Designing a nanobody against a phosphopantetheine-binding protein

The problem at this site was how to cover exposed leucines and methionines when aspartates and glutamates lay all around them. Hydrophobic side chains benefit from burial, whereas carboxylates resist losing their water unless they get a polar partner in return. The target was a phosphopantetheine-binding protein from Alphaproteobacteria, and the binder was a nanobody.

Target sequence: MSAVTADDVRAVLAEFLNATHGDGAYSPADLADDCDLLLSGMIDSLGMLSLVETLQQRFGEELDFEELDPEDMTVVGPLASFVVERVAG

Starting nanobody: EVQLLESGGGLVQPGGSLRLSCAASGRTSSTYVMAWFRQAPGKERELVSEIFRSGATNYADSVKGRFTISRDNSKNTLYLQMNSLKPEDTAVYYCNALSVIGGRLVLYWGQGTLVTVSS

A model of the two together, with the target as the first chain:
């Protein structure tokens, strides 16, 4: 697998949310680009740190959020795009 | 670094009120979400409320309508107004900040302040 897509990232987000909630309620299709994971209450601030660690482990990259607007780092679309860009980089 | 110092905990009767404060100092401009968590004996730590840099807020269902989170940016202080307190609100309450330091997400925690609701 030489390229990572935003849908690959959404799949990891869905897996994380399902593990957190324990019931399999989320699919990648349920995660719209404008969904804010923290503001919606799907995760809390502790969960956000765990999510970032999961993304770093899954995609093999350290994520540097200095260049991402803070309000975007918890929103599905911008977060997925950021991860894709870091992995391609 | 961010330092968080809680105050305002104590013993209160059911139906009473307390106001918790969390004074933040250090590199507070890098903080994007502040929150209150609590941990009762023998239970896992749980989110009580959080406030975003935008001013948006979330509350746990168990405290909605009774607790109010707020922030005074000029004093770098986070508040939790707790009304209509119940024995099940008894816990150590922790202030929390989610910050970006050196390009990485970092969680900062206060030491906790004990709230006991008992007759």
């Amino acid at each position: 697998m030489s390229a990572v897509t935003a849908d690959d990232v959404r799949a990891v987000l869905a897996e994380f949310l399902n593990a957190t909630h324990g019931d399999g309620a989320y699919s990648p299709a349920d995660l719209a680009d404008d969904c804010d994971l923290l503001l919606s209450g799907m995760i809390d601030s502790l969960g956000m740190l765990s999510l970032v660690e999961t993304l770093q482990q899954r995609f093999g990259e350290e994520l540097d959020f200095e260049e991402l607007d803070p309000e975007d780092m918890t929103v599905v679309g911008p977060l997925a795009s950021f991860v894709v860009e870091r992995v391609a980089g | 670094e961010v330092q968080l110092l809680e105050s305002g905990g104590g013993l209160v009767q059911p139906g009473g009120s307390l106001r918790l404060s969390c004074a933040a100092s250090g590199r507070t401009s890098s903080t994007y979400v502040m929150a209150w968590f609590r941990q009762a004996p023998g239970k896992e730590r749980e989110l009580v409320s959080e406030i975003f840099r935008s001013g948006a807020t979330n509350y746990a269902d168990s405290v909605k309508g009774r607790f109010t989170i707020s922030r005074d940016n000029s004093k770098n202080t986070l508040y939790l107004q707790m009304n209509s307190l119940k024995p099940e609100d008894t816990a150590v309450y922790y202030c929390n900040a989610l910050s970006v330091i050196g390009g990485r997400l970092v969680l900062y925690w206060g030491q906790g302040t004990l709230v006991t609701v008992s007759s």

All structures and effects on binding were computed, and none was measured. Residues are numbered sequentially along each chain, not by an antibody scheme. Each trial was built on and compared with the current lead, meaning the best design up to that point.

In the starting model, the binder's CDR3 lay across the target's hydrophobic patch around Leu49, Val52, Phe65 and Met73. CDR2 met target Leu38, Leu39 and Glu71, CDR1 touched target Pro70 and Met73, and the framework rested against target Asp44 and Leu46.

1. Glu50Asp and Phe52Lys, both in CDR2, moved predicted binding upward. Phe52 had simply rested on target Leu38 and Leu39. Lys52 kept that contact, formed salt bridges with target Asp36 and Glu71, and hydrogen-bonded to target Thr74 and the Glu71 backbone. A hydrocarbon stem with a charged tip plausibly suited leucines bordered by acids. Asp50 settled against target Leu38, which Glu50 had only grazed. Elsewhere on the binder, Val33 reached that leucine and Ser54 bonded to target Glu71, while Asn58 lost its hydrogen bonds to the target backbone. This trial could not divide the credit, and both mutations were carried forward.

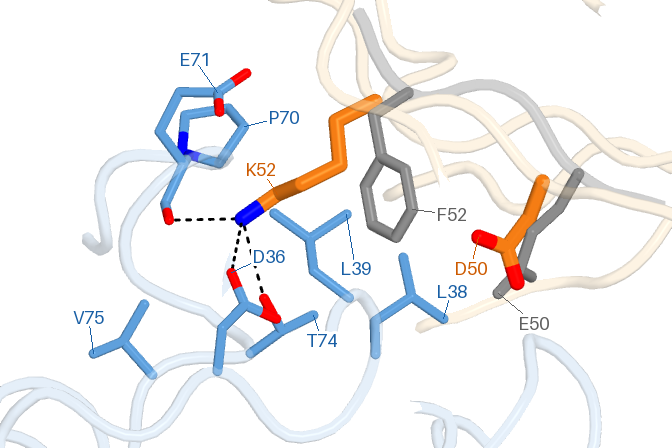
Phe52Lys and Glu50Asp, with old side chains in gray, new ones in orange, and target residues including Asp36, Leu38, Leu39 and Glu71 in blue. Here and below, any dashes link polar atoms that lie close in one sampled model; the text counts only contacts that most of the models share.

2. For predicted binding, Lys52His in CDR2 with Val100Arg in CDR3 was inconsequential. His52 still touched the target leucines but lacked lysine's salt bridges and hydrogen bonds. Val100 had lain against target Glu66 and Met73, whereas Arg100 hydrogen-bonded to the backbone of target Phe65, Glu66 and Leu68. A gain in one loop may have offset a loss in the other. Neither mutation was kept.

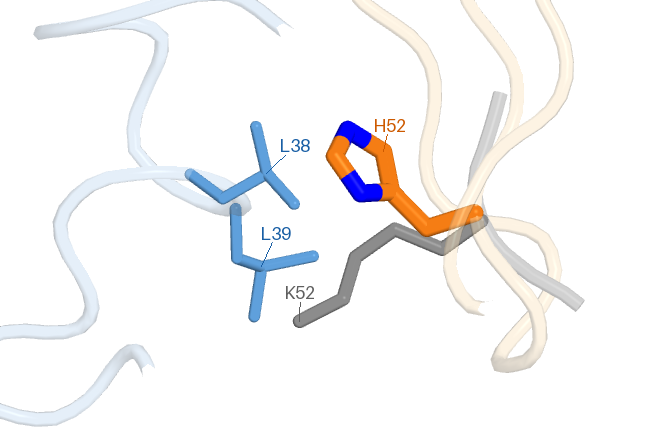
Lys52His beside target Leu38 and Leu39, with the old binder overlaid on the new pose.

3. Asn96Leu in CDR3 was predicted to destabilize the complex severely. Asn96 had hydrogen-bonded to target Ser45, and the variant could not be placed reliably on the target. Leucine is similar in size but cannot make that bond, so it may have left the serine hydroxyl without a partner. Asn96 stayed.

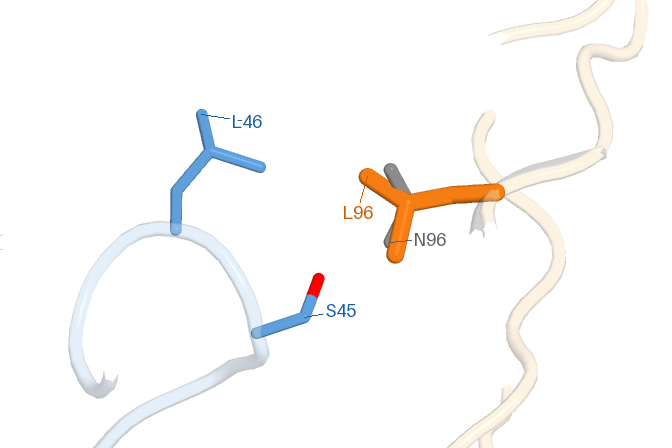
Asn96Leu superimposed on the earlier design's pose, near target Ser45 and Leu46.

4. Gly103Asn and Arg104Tyr in CDR3 moved predicted binding in neither direction. Gly103 had made a backbone-to-backbone hydrogen bond with target Phe65. Asn103 instead bonded to target Gln56 and the Glu61 backbone, and leaned on target Asp64. Tyr104 only brushed Gln56, to which Arg104 had been hydrogen-bonded. This looked like an even exchange of polar contacts, and the current lead stood.

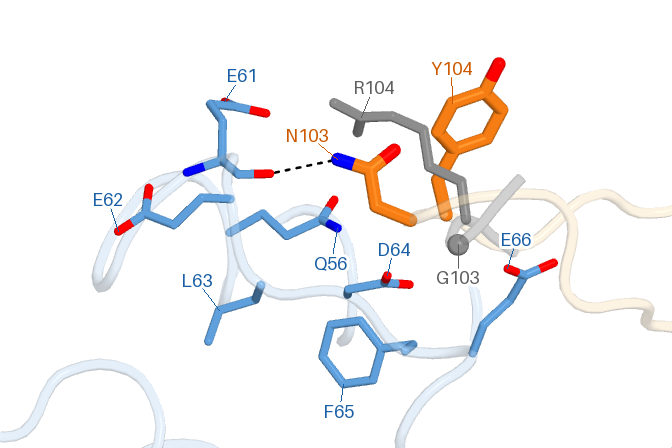
Gly103Asn and Arg104Tyr with target Gln56 and the stretch from Glu61 to Glu66.

5. For modelled binding, Lys52Tyr was harmful. Tyr52 lay against target Leu38 and Leu39 and hydrogen-bonded to their backbone, as did binder Asn58. However, the salt bridges to target Asp36 and Glu71 vanished, and binder Val33 and Asp50 came off Leu38. The neutral hydrogen bonds apparently did not repay those losses, so lysine was retained.

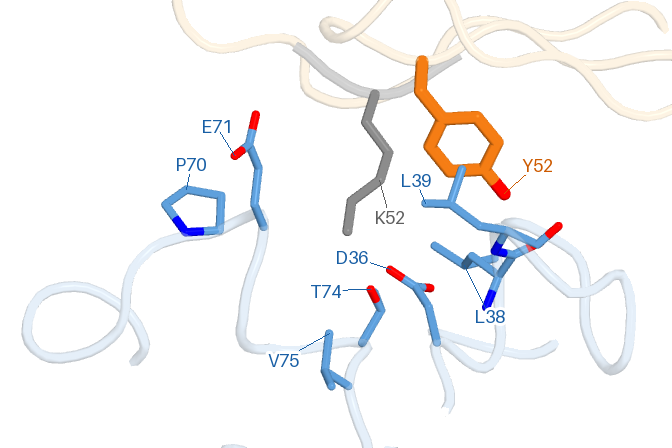
Lys52Tyr among target Asp36, Leu38, Leu39, Glu71 and Thr74.

6. The computed outcome of Asn96Tyr was a far less stable complex. No dependable binding arrangement emerged, so there were no new contacts to inspect. Tyrosine can hydrogen-bond, but its ring probably held the hydroxyl too far out to replace asparagine's bond to target Ser45. The mutation was dropped.

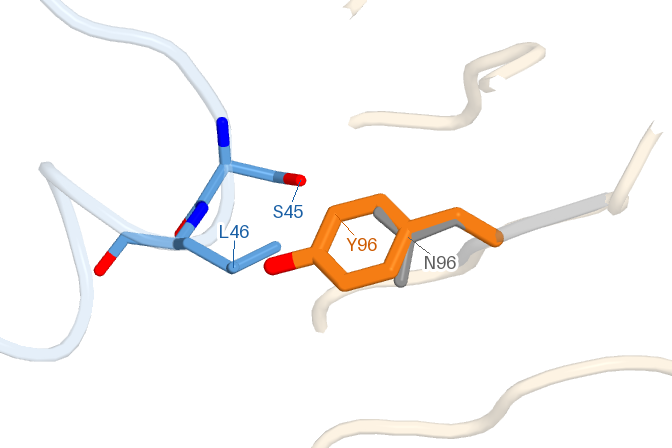
Asn96Tyr placed on the earlier design's pose, beside target Ser45 and Leu46.

7. Thr31Ile in CDR1 shifted predicted binding upward. Neither threonine nor isoleucine made lasting contact with the target, so the contacts did not explain the gain. An effect on loop shape was conceivable, since neighbouring binder Tyr32 sat on target Pro70 and Met73. Ile31 became part of the current lead.

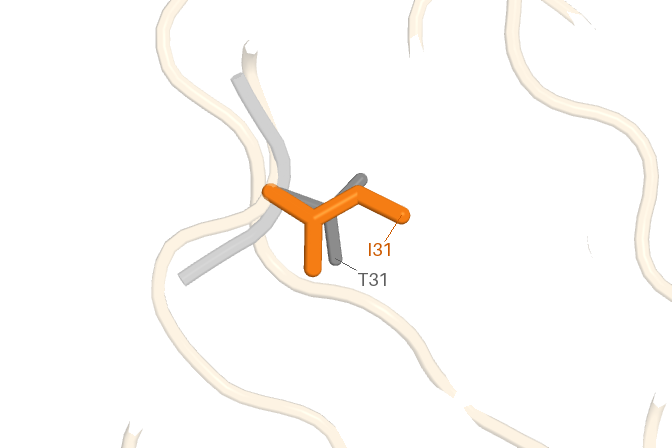
Thr31Ile, with no target residue near enough to be drawn.

8. For predicted binding, the CDR1 pair Tyr32Phe and Val33Ala was detrimental. Phe32 kept the ring's contacts with target Pro70 and Met73, but Ala33 scarcely reached target Leu38, against which valine had packed. Binder Arg104 also lost a salt bridge to target Glu61. Uncovering the leucine was a plausible cause, though the missing tyrosine hydroxyl could not be excluded. Both mutations were discarded.

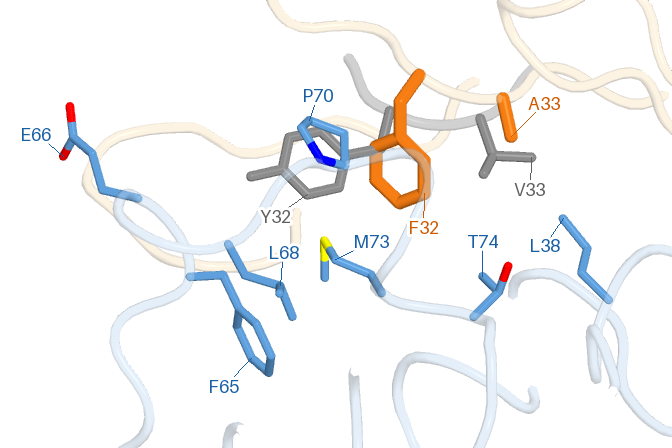
Tyr32Phe and Val33Ala with target residues including Leu38, Pro70 and Met73.

9. Lys52Ser in CDR2 with Leu107Trp in CDR3 was predicted to destabilize the complex greatly. Lys52 had bridged target Asp36 and Glu71, and Leu107 had fitted against target Ser45, Leu46 and Leu49. The variant had no trustworthy bound structure. Serine may have been too short and neutral, tryptophan too bulky, or both. The current lead was unchanged.

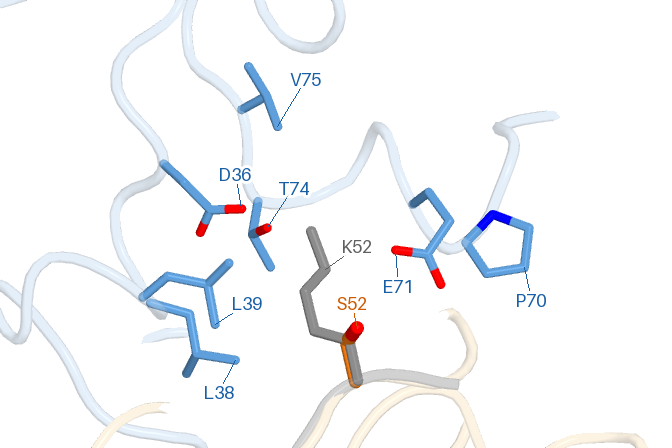
Lys52Ser overlaid on the earlier design's pose, near target Asp36, Leu39, Glu71 and Thr74.

10. With Leu105Val in CDR3, predicted binding went up. Leucine had touched target Met48, Leu49, Val52, Phe65 and Met73, of which valine kept Leu49, Val52 and Met73. Meanwhile binder Val100 reached target Phe65, binder Arg53 met target Pro70, and a backbone hydrogen bond to target Glu66 passed from binder Gly102 to Gly103. The smaller hydrophobic side chain may have let its neighbours seat better. Val105 was carried forward.

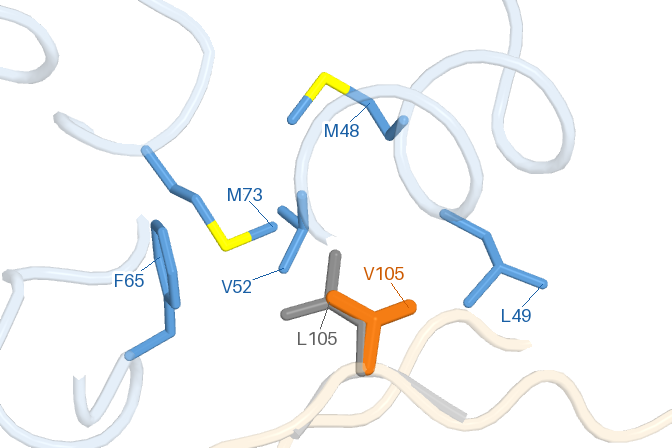
Leu105Val against target Met48, Leu49, Val52, Phe65 and Met73.

11. For computed binding, Asn96Lys was very harmful. Where asparagine had bonded to target Ser45, lysine gave no credible placement of the binder. Although the target was acidic overall, this spot seemed to need a compact polar group rather than a long cation. Asn96 was kept.

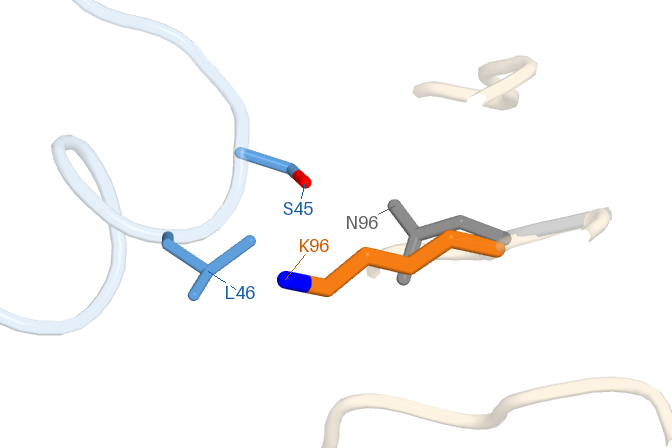
Asn96Lys set onto the earlier design's pose, next to target Ser45 and Leu46.

12. Ser54Tyr in CDR2 with Gly103Met in CDR3 left the predicted stability of the complex about the same. Tyr54 kept the backbone hydrogen bond to target Glu71 but replaced serine's side-chain bond with packing. Met103 gave up glycine's bonds to target Phe65 and Glu66, bonded through its backbone to target Gln56, and lay along target Glu62 and Asp64. Binder Gly102 picked up bonds to Glu66, which suggested that the loop tip could find alternative partners. Neither mutation was adopted.

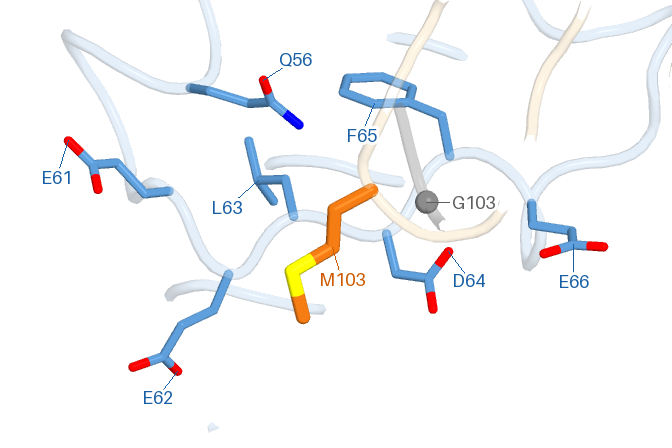
Gly103Met with target residues including Gln56, Glu62, Asp64, Phe65 and Glu66.

13. Lys52Arg sent predicted binding sharply downward. Arginine preserved the salt bridges to target Asp36 and Glu71 and the bond to target Thr74, but lost lysine's packing on Glu71 and the bond to its backbone. Binder Asp50, Arg53 and Val100 also came away from target Leu38, Pro70 and Phe65, respectively. The broad guanidinium group may have disturbed the fit despite carrying the same charge. Lys52 remained.

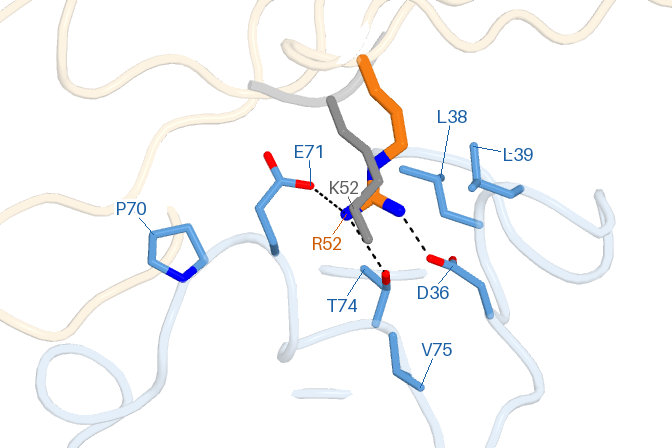
Lys52Arg among target Asp36, Leu38, Leu39, Glu71 and Thr74.

14. For expected binding, Asp50Leu in CDR2 was unfavorable. Leucine touched target Leu38 as aspartate had, and binder Asn58 gained a hydrogen bond to the backbone of target Leu39. Pairing two leucines looked chemically reasonable, and the contacts offered no explanation for the decline. The current lead kept Asp50.

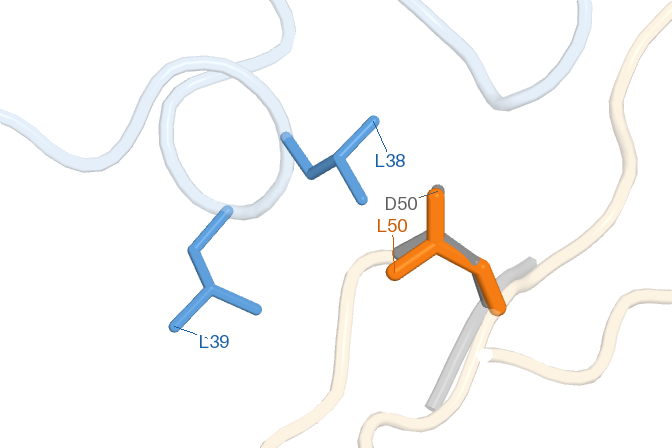
Asp50Leu beside target Leu38 and Leu39.

15. The outcome of Gly102Ala in CDR3 was a complex of essentially unchanged predicted stability. Glycine had only skimmed target Glu66, while alanine hydrogen-bonded to it through the binder backbone. The loop apparently tolerated the methyl group without any net profit from the bond. The mutation was not carried forward.

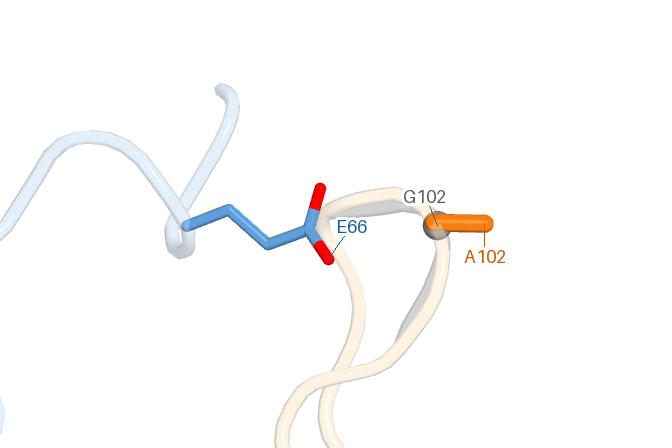
Gly102Ala next to target Glu66.

16. Lys52Phe with Thr57Leu, both in CDR2, drove predicted binding steeply down. Lys52 had engaged target Asp36, Glu71 and Thr74, whereas Thr57 had been in marginal contact with target Leu39. The variant yielded no reliable complex. Losing lysine's polar network was a likely contributor, but the starting design had also carried Phe52, so Leu57 or the mutations adopted since may have mattered too. The pair was rejected.

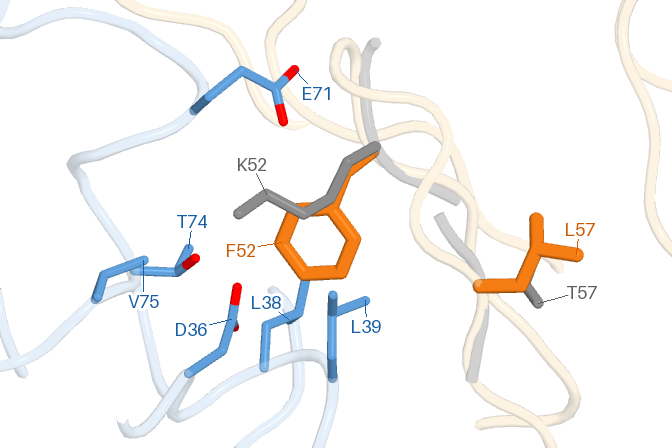
Lys52Phe and Thr57Leu mapped onto the earlier design's pose, near target Asp36, Leu38, Leu39 and Glu71.

17. For predicted binding, Leu107Gly in CDR3 was highly damaging. Leucine had covered target Ser45, Leu46 and Leu49, while glycine hardly reached Leu49. Binder Arg53 also lost target Pro70. Removing the side chain probably left hydrophobic surface uncovered and may have loosened the loop. Leu107 was retained.

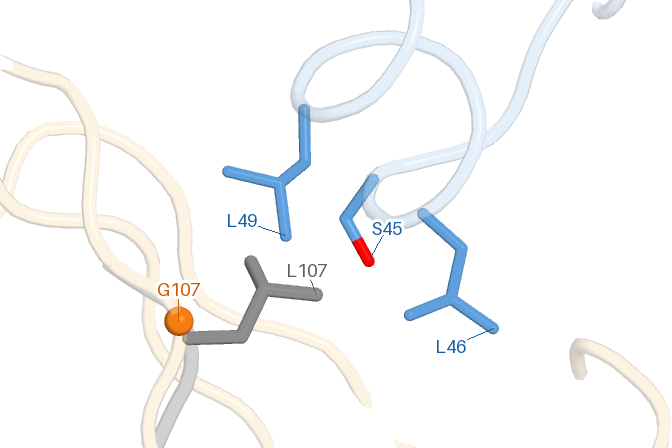
Leu107Gly with target Ser45, Leu46 and Leu49.

The best design overall came from trial 10 and carried Thr31Ile, Glu50Asp, Phe52Lys and Leu105Val. It was predicted to bind far better than the starting nanobody, and its interface was modelled with confidence.

Final nanobody: EVQLLESGGGLVQPGGSLRLSCAASGRTSSIYVMAWFRQAPGKERELVSDIKRSGATNYADSVKGRFTISRDNSKNTLYLQMNSLKPEDTAVYYCNALSVIGGRVVLYWGQGTLVTVSS

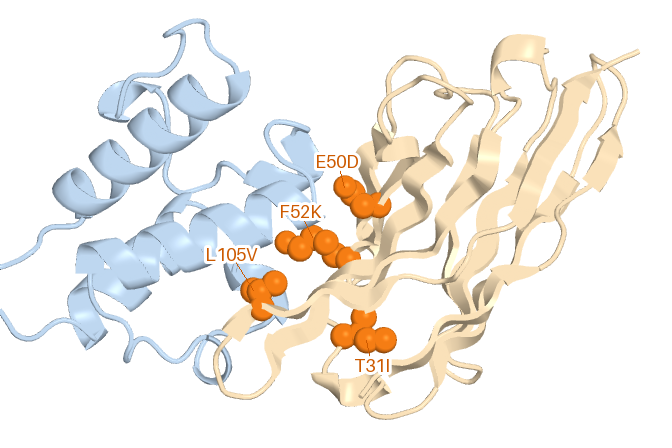
The whole final complex, with the target in pale blue, the binder in pale orange, and side chains that differ from the start as orange spheres.

Taken together, the predictions favored lysine at binder position 52, with its stem against target Leu39 and its tip among target Asp36, Glu71 and Thr74. Tyrosine and even arginine were poorer, and histidine broke even only in a variant that also had Arg100. They also favored Asn96 in the binder as a compact partner for target Ser45, since leucine, tyrosine and lysine all fared far worse. Binder Asp50 was preferred to leucine and Ile31 to threonine, for reasons the contacts did not reveal.

Over the target's hydrophobic patch, the predictions favored moderately sized aliphatic side chains, with leucine at binder position 107 and valine at 105. They also supported keeping the binder's Tyr32 and Val33 as a pair, while positions 102 to 104 accepted the changes tried without benefit. The moves to avoid were stripping away hydrophobic cover, replacing the small polar partner of target Ser45, and assuming that any positive side chain would suit an acidic target.